# Mutating a minibinder against an SRPBCC domain protein

The target is an SRPBCC domain-containing protein from Actinomycetes.

Target sequence: MTGITADGIEIDRFFEASPAEVFEAWTTPQHFARWFGGNTIEVPLDQLDFAPEIEGTWKATMVLPDGNTINWAGDFLEIVPNERFVFTLTDNPAEPQRAAVVVTLAPANEDGVDGTLIHFSQETPGFAPDQQAAALAGWQGFLDDLLPGQA

Starting binder, an 80-residue minibinder: MPASPFSRLARELGGPSGFAPIAYYKVRDDPDFDEVRELREEAKRAAEEGDLEEAERLIREVIRRIVELALEREEERRRR

Predicted structure:
């Protein structure tokens, strides 16, 4: 169920790809850099530190069209290949509070098409309602580009 | 550091995440963005004139409308 809850945002999306393909899109740096930020915001590979390992950390830079940047950082908390991963996310690395993002993957069939249903959630402590909505819109837009050649 | 009063206020009001600027760049070329663009220019004028209360009010409305448009377009894309 996609929407805003009291505790955060949730997204359910079906992708016409196997769980392994979806997992690879999230966990391979070259793939992650292609879709994180959508198709209009650059994520330079030479500024990406993305090592999806238990207790690993990550950093990514989004370069906005006006040249300003958003500097994301976080930690990987849980990784179960092809099934689930949990990481934290902040755009202010100096802040101690880091929102948890949980992604689960399951094989699914929608209208006769085999694929993967993802369930995504992100905690949004301290977000105003329009900031929660912005996060929901942002992730939906990123996920539109998760798989090459799919909208 | 950007010195513009408008830019500083817009970043502050976007809150603890960078998703508001991301939403803006997703919809700024949308045909239905013209109304938001006019409001954004009005906010810039208020900030330049030092009317920061009015600038803040207008910027909050701009952010709300940007996000509404972005969500609407996401829903439309998924239905297609």
């Amino acid at each position: 169920m996609t929407g805003i809850t009291a505790d955060g945002i949730e997204i359910d999306r079906f992708f016409e790809a196997s769980p392994a393909e979806v997992f690879e899109a999230w966990t391979t740096p070259q793939h992650f850099a292609r879709w994180f930020g959508g198709n209009t915001i650059e994520v330079p590979l030479d500024q990406l530190d993305f090592a999806p390992e238990i207790e690993g950390t990550w950093k990514a830079t989004m370069v906005l069209p006006d040249g300003n940047t958003i500097n994301w950082a976080g930690d990987f908390l849980e990784i179960v290949p092809n099934e689930r991963f949990v990481f934290t996310l902040t755009d202010n690395p100096a802040e101690p509070q880091r929102a948890a993002v949980v992604v689960t993957l399951a094989p699914a069939n929608e209208d006769g098409v085999d694929g993967t249903l993802i369930h995504f959630s992100q905690e949004t402590p301290g977000f105003a309602p329009d900031q929660q909505a912005a996060a929901l819109a942002g992730w939906q837009g990123f996920l539109d580009d998760l798989l090459p050649g799919q909208a | 550091m950007p010195a513009s009063p408008f830019s500083r206020l817009a970043r502050e009001l976007g809150g603890p995440s960078g998703f508001a600027p991301i939403a803006y760049y997703k919809v700024r070329d949308d045909p239905d963005f013209d109304e938001v663009r006019e409001l954004r220019e009005e906010a810039k004028r208020a900030a330049e004139e030092g009317d920061l209360e009015e600038a803040e009010r207008l910027i909050r409305e701009v952010i709300r409308r940007i996000v509404e448009l972005a969500l609407e377009r996401e829903e439309e894309r998924r239905r297609r």

None of these binders has been made or tested, so every structure and binding effect below is a prediction.

## Helix 2 and the loop leading into it

Predicted affinity for the Y25→Q variant goes down relative to the starting binder, our first reference. In the binder's second helix, Y25 lies against the target's L64, P65 and D66 and hydrogen bonds to D66. With glutamine there, the model cannot place the binder reliably. Glutamine can still make hydrogen bonds, so the likelier loss is the ring's nonpolar surface against leucine and proline.

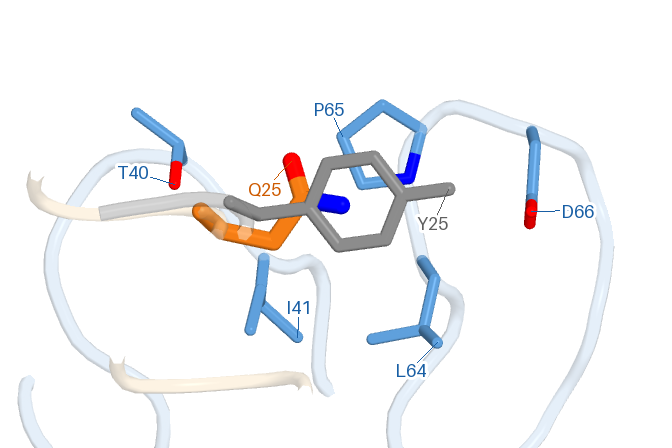
Y25→Q near target L64, P65 and D66, with the old side chain in gray, the new one in orange and target residues in blue. The close-ups each come from a single predicted structure, whose polar contacts are dashed; the text goes by what most predictions agree on, which may be fewer bonds.

With G15→A and Y25→Q together, the complex is predicted to form less readily. Binder G15 is a loop residue that only grazes target Q131. The pose is again uncertain, and since Y25→Q is already unfavorable alone, this says little about the alanine.

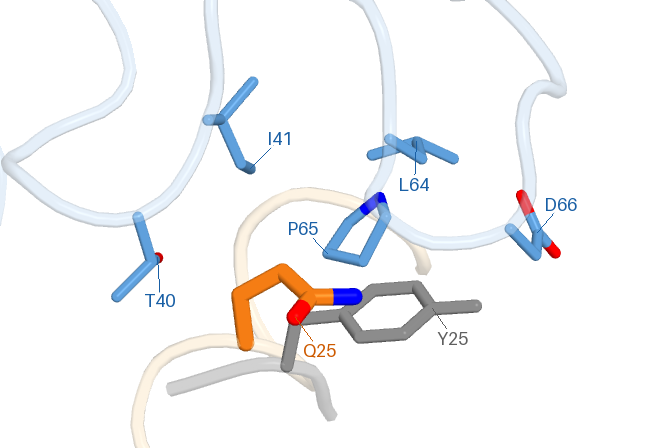
Y25→Q, with the variant laid onto the reference pose, near target L64, P65 and D66.

Introducing S17→V, I22→L and I63→R lowers the binder's predicted affinity. In the reference, S17 in the loop rests on target F127, I22 in helix 2 meets a hydrophobic cluster of target I41, M62, I70 and F142, and I63 in helix 4 has no consistent target contact. Leucine might fit that cluster differently from the β-branched isoleucine, but without a dependable pose, none of the three mutations can be singled out.

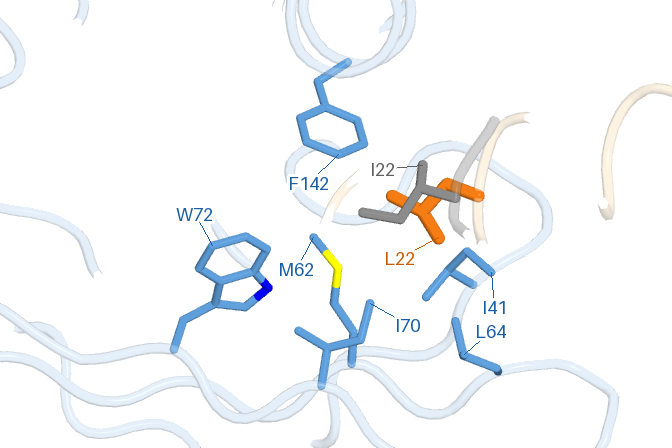
I22→L among target I41, M62, I70 and F142.

The verdict on P16→E with G18→K is reduced predicted binding. In the binder's loop, P16 sits against target F127, and the backbone of G18 hydrogen bonds to target D91. A lysine near that aspartate sounds attractive, yet no clear binding mode emerges. Replacing both a proline and a glycine may alter the loop's shape.

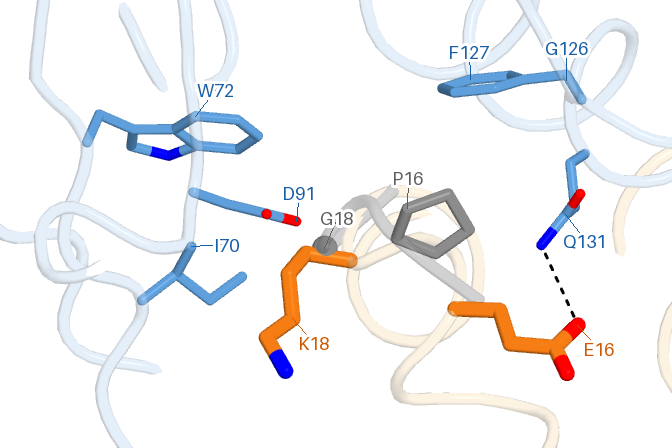
P16→E and G18→K near target D91, F127 and Q131.

## The edge of the site and helix 4

Try R28→K, and modelled binding holds steady. Binder R28, in the loop after helix 2, just brushes target P65, while the lysine makes no lasting contact. The swap keeps the positive charge and gives up very little. The reference keeps its arginine.

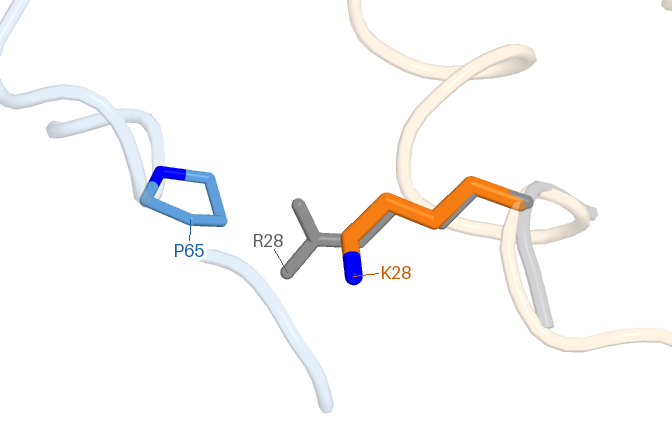
R28→K beside target P65.

The I63→V change seems to hurt predicted binding. Binder I63 has no regular contact with the target, yet removing one methyl group leaves the pose unresolved. The contacts do not explain this, though an effect on the binder's own packing is possible.

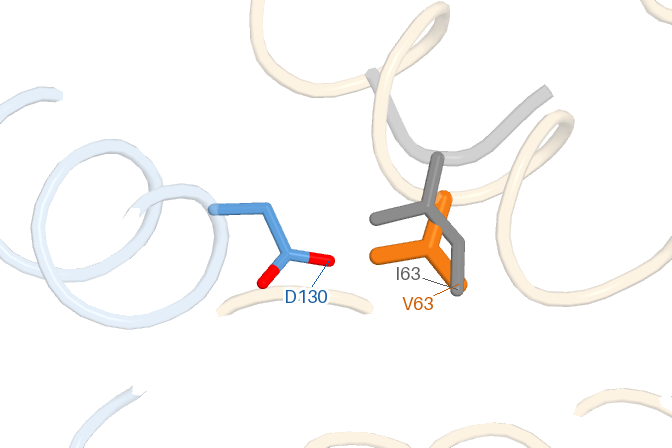
I63→V near target D130.

Predicted affinity for the V67→T variant stays about the same. In helix 4, V67 packs against A133 and A134 on a target helix, and threonine does likewise. The two side chains are nearly the same shape, which may matter more here than the added hydroxyl. The starting binder remains the reference.

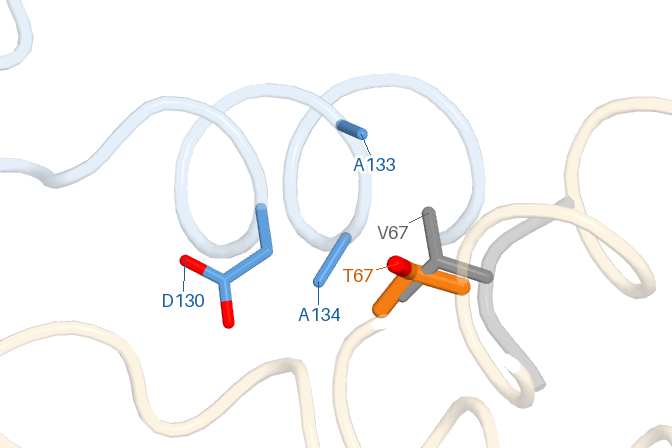
V67→T near target D130, A133 and A134.

## The face of helix 2

With F19→W and P21→H, the complex is predicted to form more readily. Binder F19 sits in a pocket lined by target W72, A134, A135, W139 and F142. Tryptophan keeps those neighbors and also reaches F127 and G138, as if the pocket had room for a larger ring. Binder P21 hardly meets target L64, whereas histidine packs against it and hydrogen bonds to D66.

Elsewhere, binder S17 loses touch with target F127, and binder L71 with target A133. Either mutation could account for the net gain, and both go into the new reference.

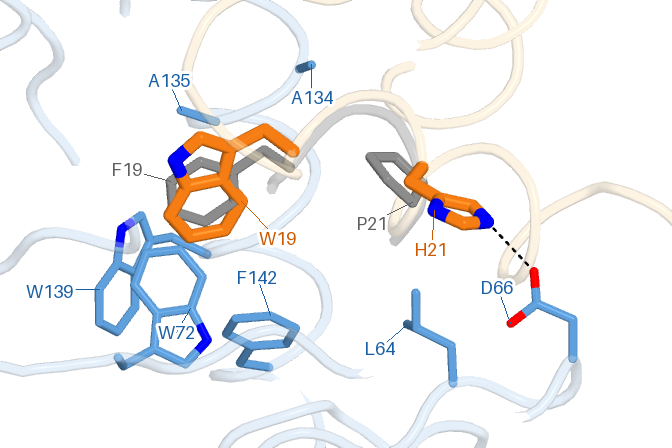
F19→W and P21→H with target L64, D66, W72, W139 and F142.

Introducing Y25→Q and I63→L into this reference decreases its predicted affinity. This time the pose can be read. Glutamine keeps only target P65, giving up the tyrosine's contact with L64 and its hydrogen bond to D66. Meanwhile, L63 loses the isoleucine's faint contact with target D130. The thinner packing at position 25 fits the earlier result, although the leucine may contribute too.

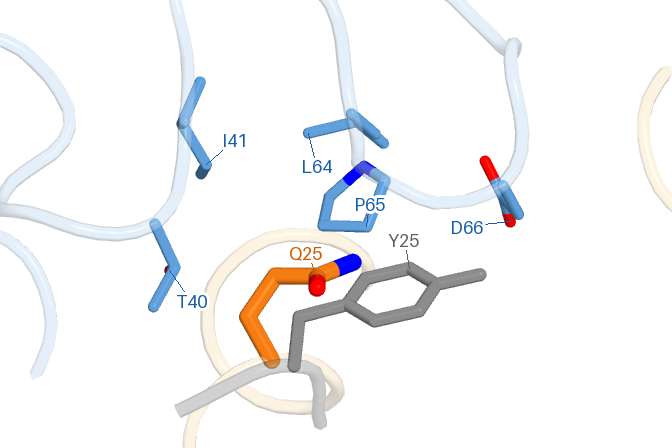
Y25→Q next to target L64, P65 and D66.

The verdict on Y25→I is improved predicted binding. Isoleucine covers the same target residues as tyrosine, L64, P65 and D66, but cannot make the side-chain hydrogen bond. Binder H21 also picks up a contact with target N68. Taken with the glutamine designs, this suggests that position 25 needs nonpolar packing more than a polar partner for D66. The reference now carries I25.

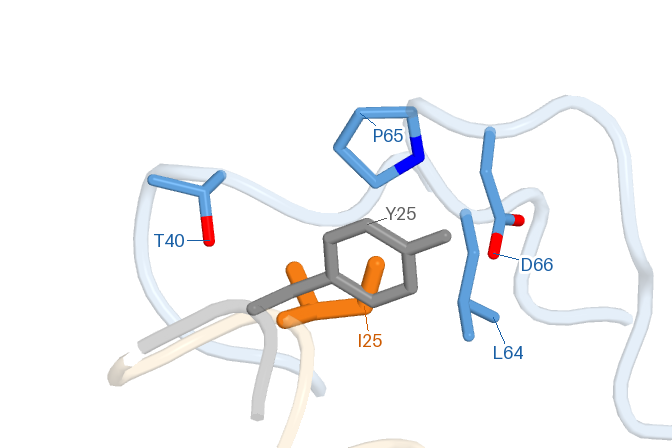
Y25→I against target L64, P65 and D66.

Try W19→L with R28→K, and binding drops sharply in the model, which no longer settles on a pose. In the reference, W19 fills the pocket around target W72, W139 and F142, while R28 only skims target P65 and D66. Because R28→K alone made little difference in the starting binder, W19→L is the probable cause. Leucine is hydrophobic, but presumably lacks the size and flat surface that suit these aromatic walls.

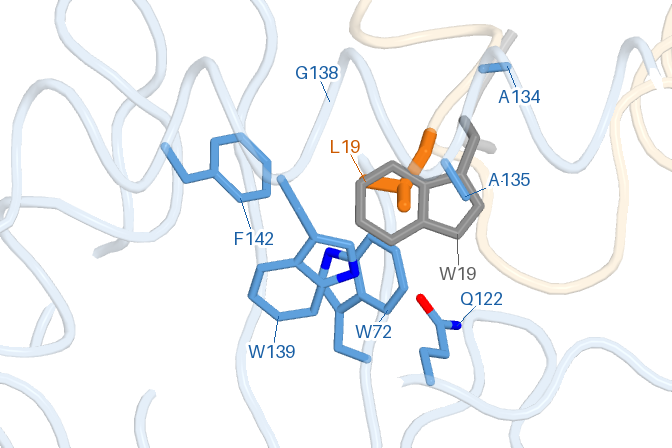
W19→L in the pocket of target W72, W139 and F142.

## The loop and the ends of helix 2

The pair G15→L and G18→V seems to hurt predicted binding. Leucine loses the glycine's slight contact with target Q131. Valine gains packing against target I70, W72 and D91, but the backbone hydrogen bond from position 18 to D91 disappears, as does the one from binder G14 to target Q131. The bulkier pair may shift the loop, trading well-placed hydrogen bonds for packing that does not make up for them.

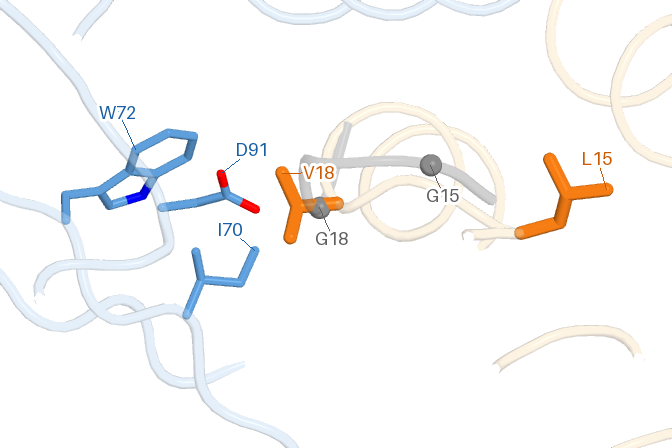
G15→L and G18→V, with target I70, W72 and D91.

Predicted affinity for the variant with A20→V and H21→T goes up. Near the start of helix 2, A20 has only a glancing contact with target A134, while the larger valine packs against Q131. Threonine gives up the histidine's contact with target N68 and its hydrogen bond to D66, and barely reaches L64. Binder I25 loses D66 as well.

With so much contact lost, the interface does not fully explain the gain, though it again suggests that bonding to D66 is optional. Both mutations are carried forward.

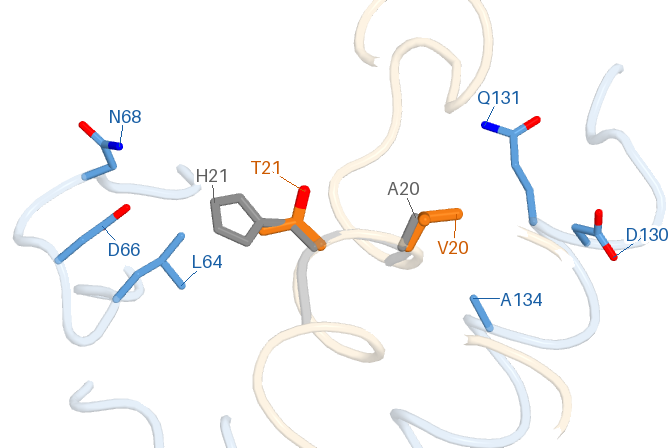
A20→V and H21→T near target L64, D66, N68 and Q131.

With S7→A and I25→Q, the complex is expected to form less readily. Position 7, in the binder's first helix, stays clear of the target either way. In this reference I25 rests on target P65, while glutamine touches both L64 and P65 and hydrogen bonds to D66. The extra contacts bring no net benefit, perhaps because covering a polar amide costs favorable interactions with water. An indirect effect of S7→A cannot be excluded.

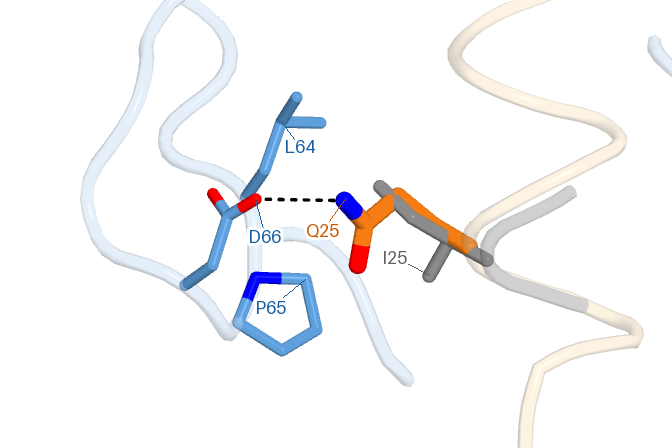
I25→Q beside target L64, P65 and D66.

## The loop and the far end of helix 4

Introducing G15→L, P16→G and E74→R leaves predicted affinity essentially unchanged. In helix 4, E74 packs against target A137 and Q140 but lies close to another negative charge, target D144. Arginine keeps Q140 and forms a salt bridge with D144, only to approach the target's positive R13.

The loop mutations remove light contacts with target D91 and Q131. Binder G14 and V20 also lose Q131, and L71 loses target A133, while T21 gains target I70. Gains and losses may cancel, and the reference stays as it is.

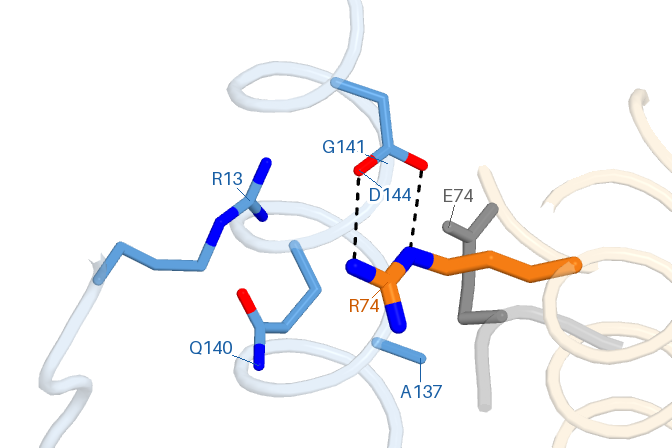
E74→R among target R13, Q140 and D144.

The verdict on P16→S is little change in predicted binding. By now binder P16 is only in fleeting contact with target D91 and Q131, and serine has no steady partner. Binder T21 gains target I70, while G14 loses its hydrogen bond to Q131, so that bond seems dispensable by itself. The reference keeps its proline.

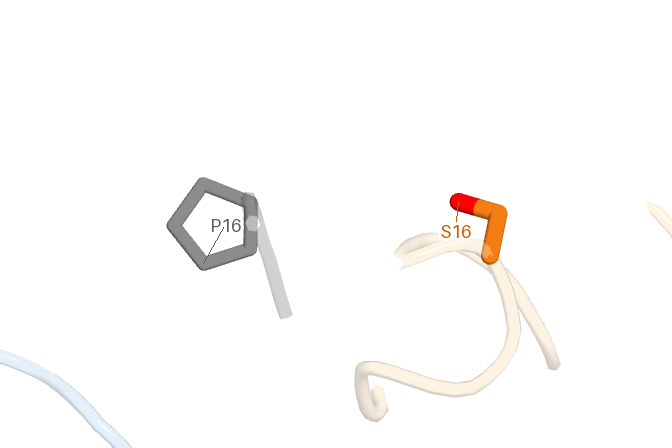
P16→S, with the reference laid onto the new pose and no target residue close enough to draw.

Try V67→S with L71→F, and modelled binding holds roughly steady. On helix 4, V67 lies against target D130, A133 and A134. Serine lets go of the alanines but hydrogen bonds to the backbone of D130. Phenylalanine keeps the leucine's contacts with target A133 and L136 and loses A137.

Binder T21 and R64 gain contacts with target I70 and D130 respectively, while V20 loses Q131 and R77 stops packing on D144. This looks like an even trade, and neither mutation is kept.

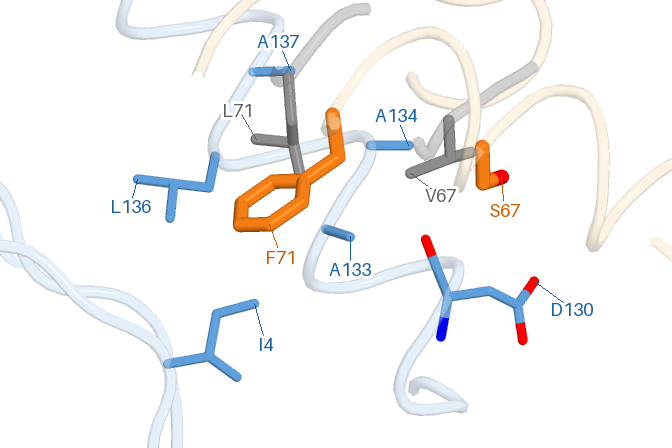
V67→S and L71→F along target D130, A133, A134, L136 and A137.

The combination of G18→Y, K26→M and E74→V seems to help predicted binding. Unlike the earlier valine, tyrosine at position 18 preserves the backbone hydrogen bond to target D91 while packing against I70 and D91. In helix 2, methionine rests on target A137, which the lysine only grazed along with G141. Valine at position 74 loses A137, keeps Q140 and removes the negative charge near target D144.

Binder S17 regains target F127, while L71 loses A133 and R78 loses Q140. Each mutation has a plausible benefit, but none is tried alone. All three enter the reference.

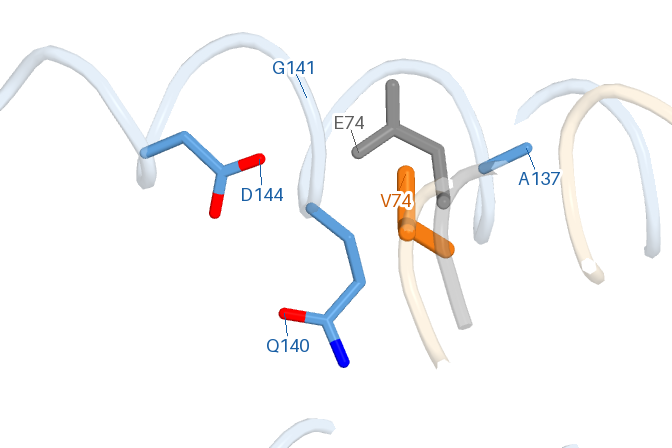
E74→V near target A137, Q140 and D144.

## The whole interface

That design is the best overall, with a confidently modelled interface and far better predicted binding than the starting binder. It carries G18→Y, F19→W, A20→V, P21→T, Y25→I, K26→M and E74→V.

Final binder: MPASPFSRLARELGGPSYWVTIAYIMVRDDPDFDEVRELREEAKRAAEEGDLEEAERLIREVIRRIVELALERVEERRRR

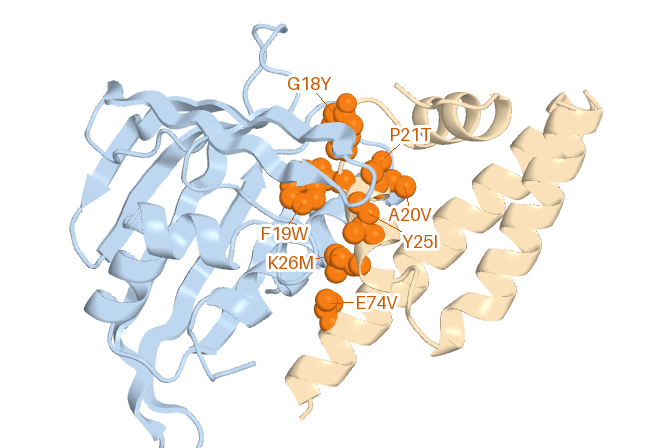
The final complex, with the target in pale blue, the binder in pale orange and the mutated side chains as orange spheres.

The predictions favor a hydrophobic helix 2 built around a large aromatic at binder position 19, ideally tryptophan, in the pocket of target W72, W139 and F142. Beside it, I22 meets target I41, I70 and F142, and position 25 prefers a nonpolar side chain such as isoleucine against L64 and P65. Binder V20 and M26 extend the packing to target Q131 and A137, though each arrives alongside other mutations. In the loop, position 18 can take a tyrosine and seems best with its backbone still bonded to target D91.

Helix 4 is more permissive where V67 and L71 lie along the target's alanine-rich helix, but position 63 does best as isoleucine. Near the target's oppositely charged R13 and D144, the best design has a neutral valine at position 74 and a salt bridge from R77 to D144.

The predictions argue against leucine at binder position 19, glutamine at 25, and loop changes that break the hydrogen bond to target D91. They also give little reason to chase a hydrogen bond to target D66 at the expense of nonpolar packing.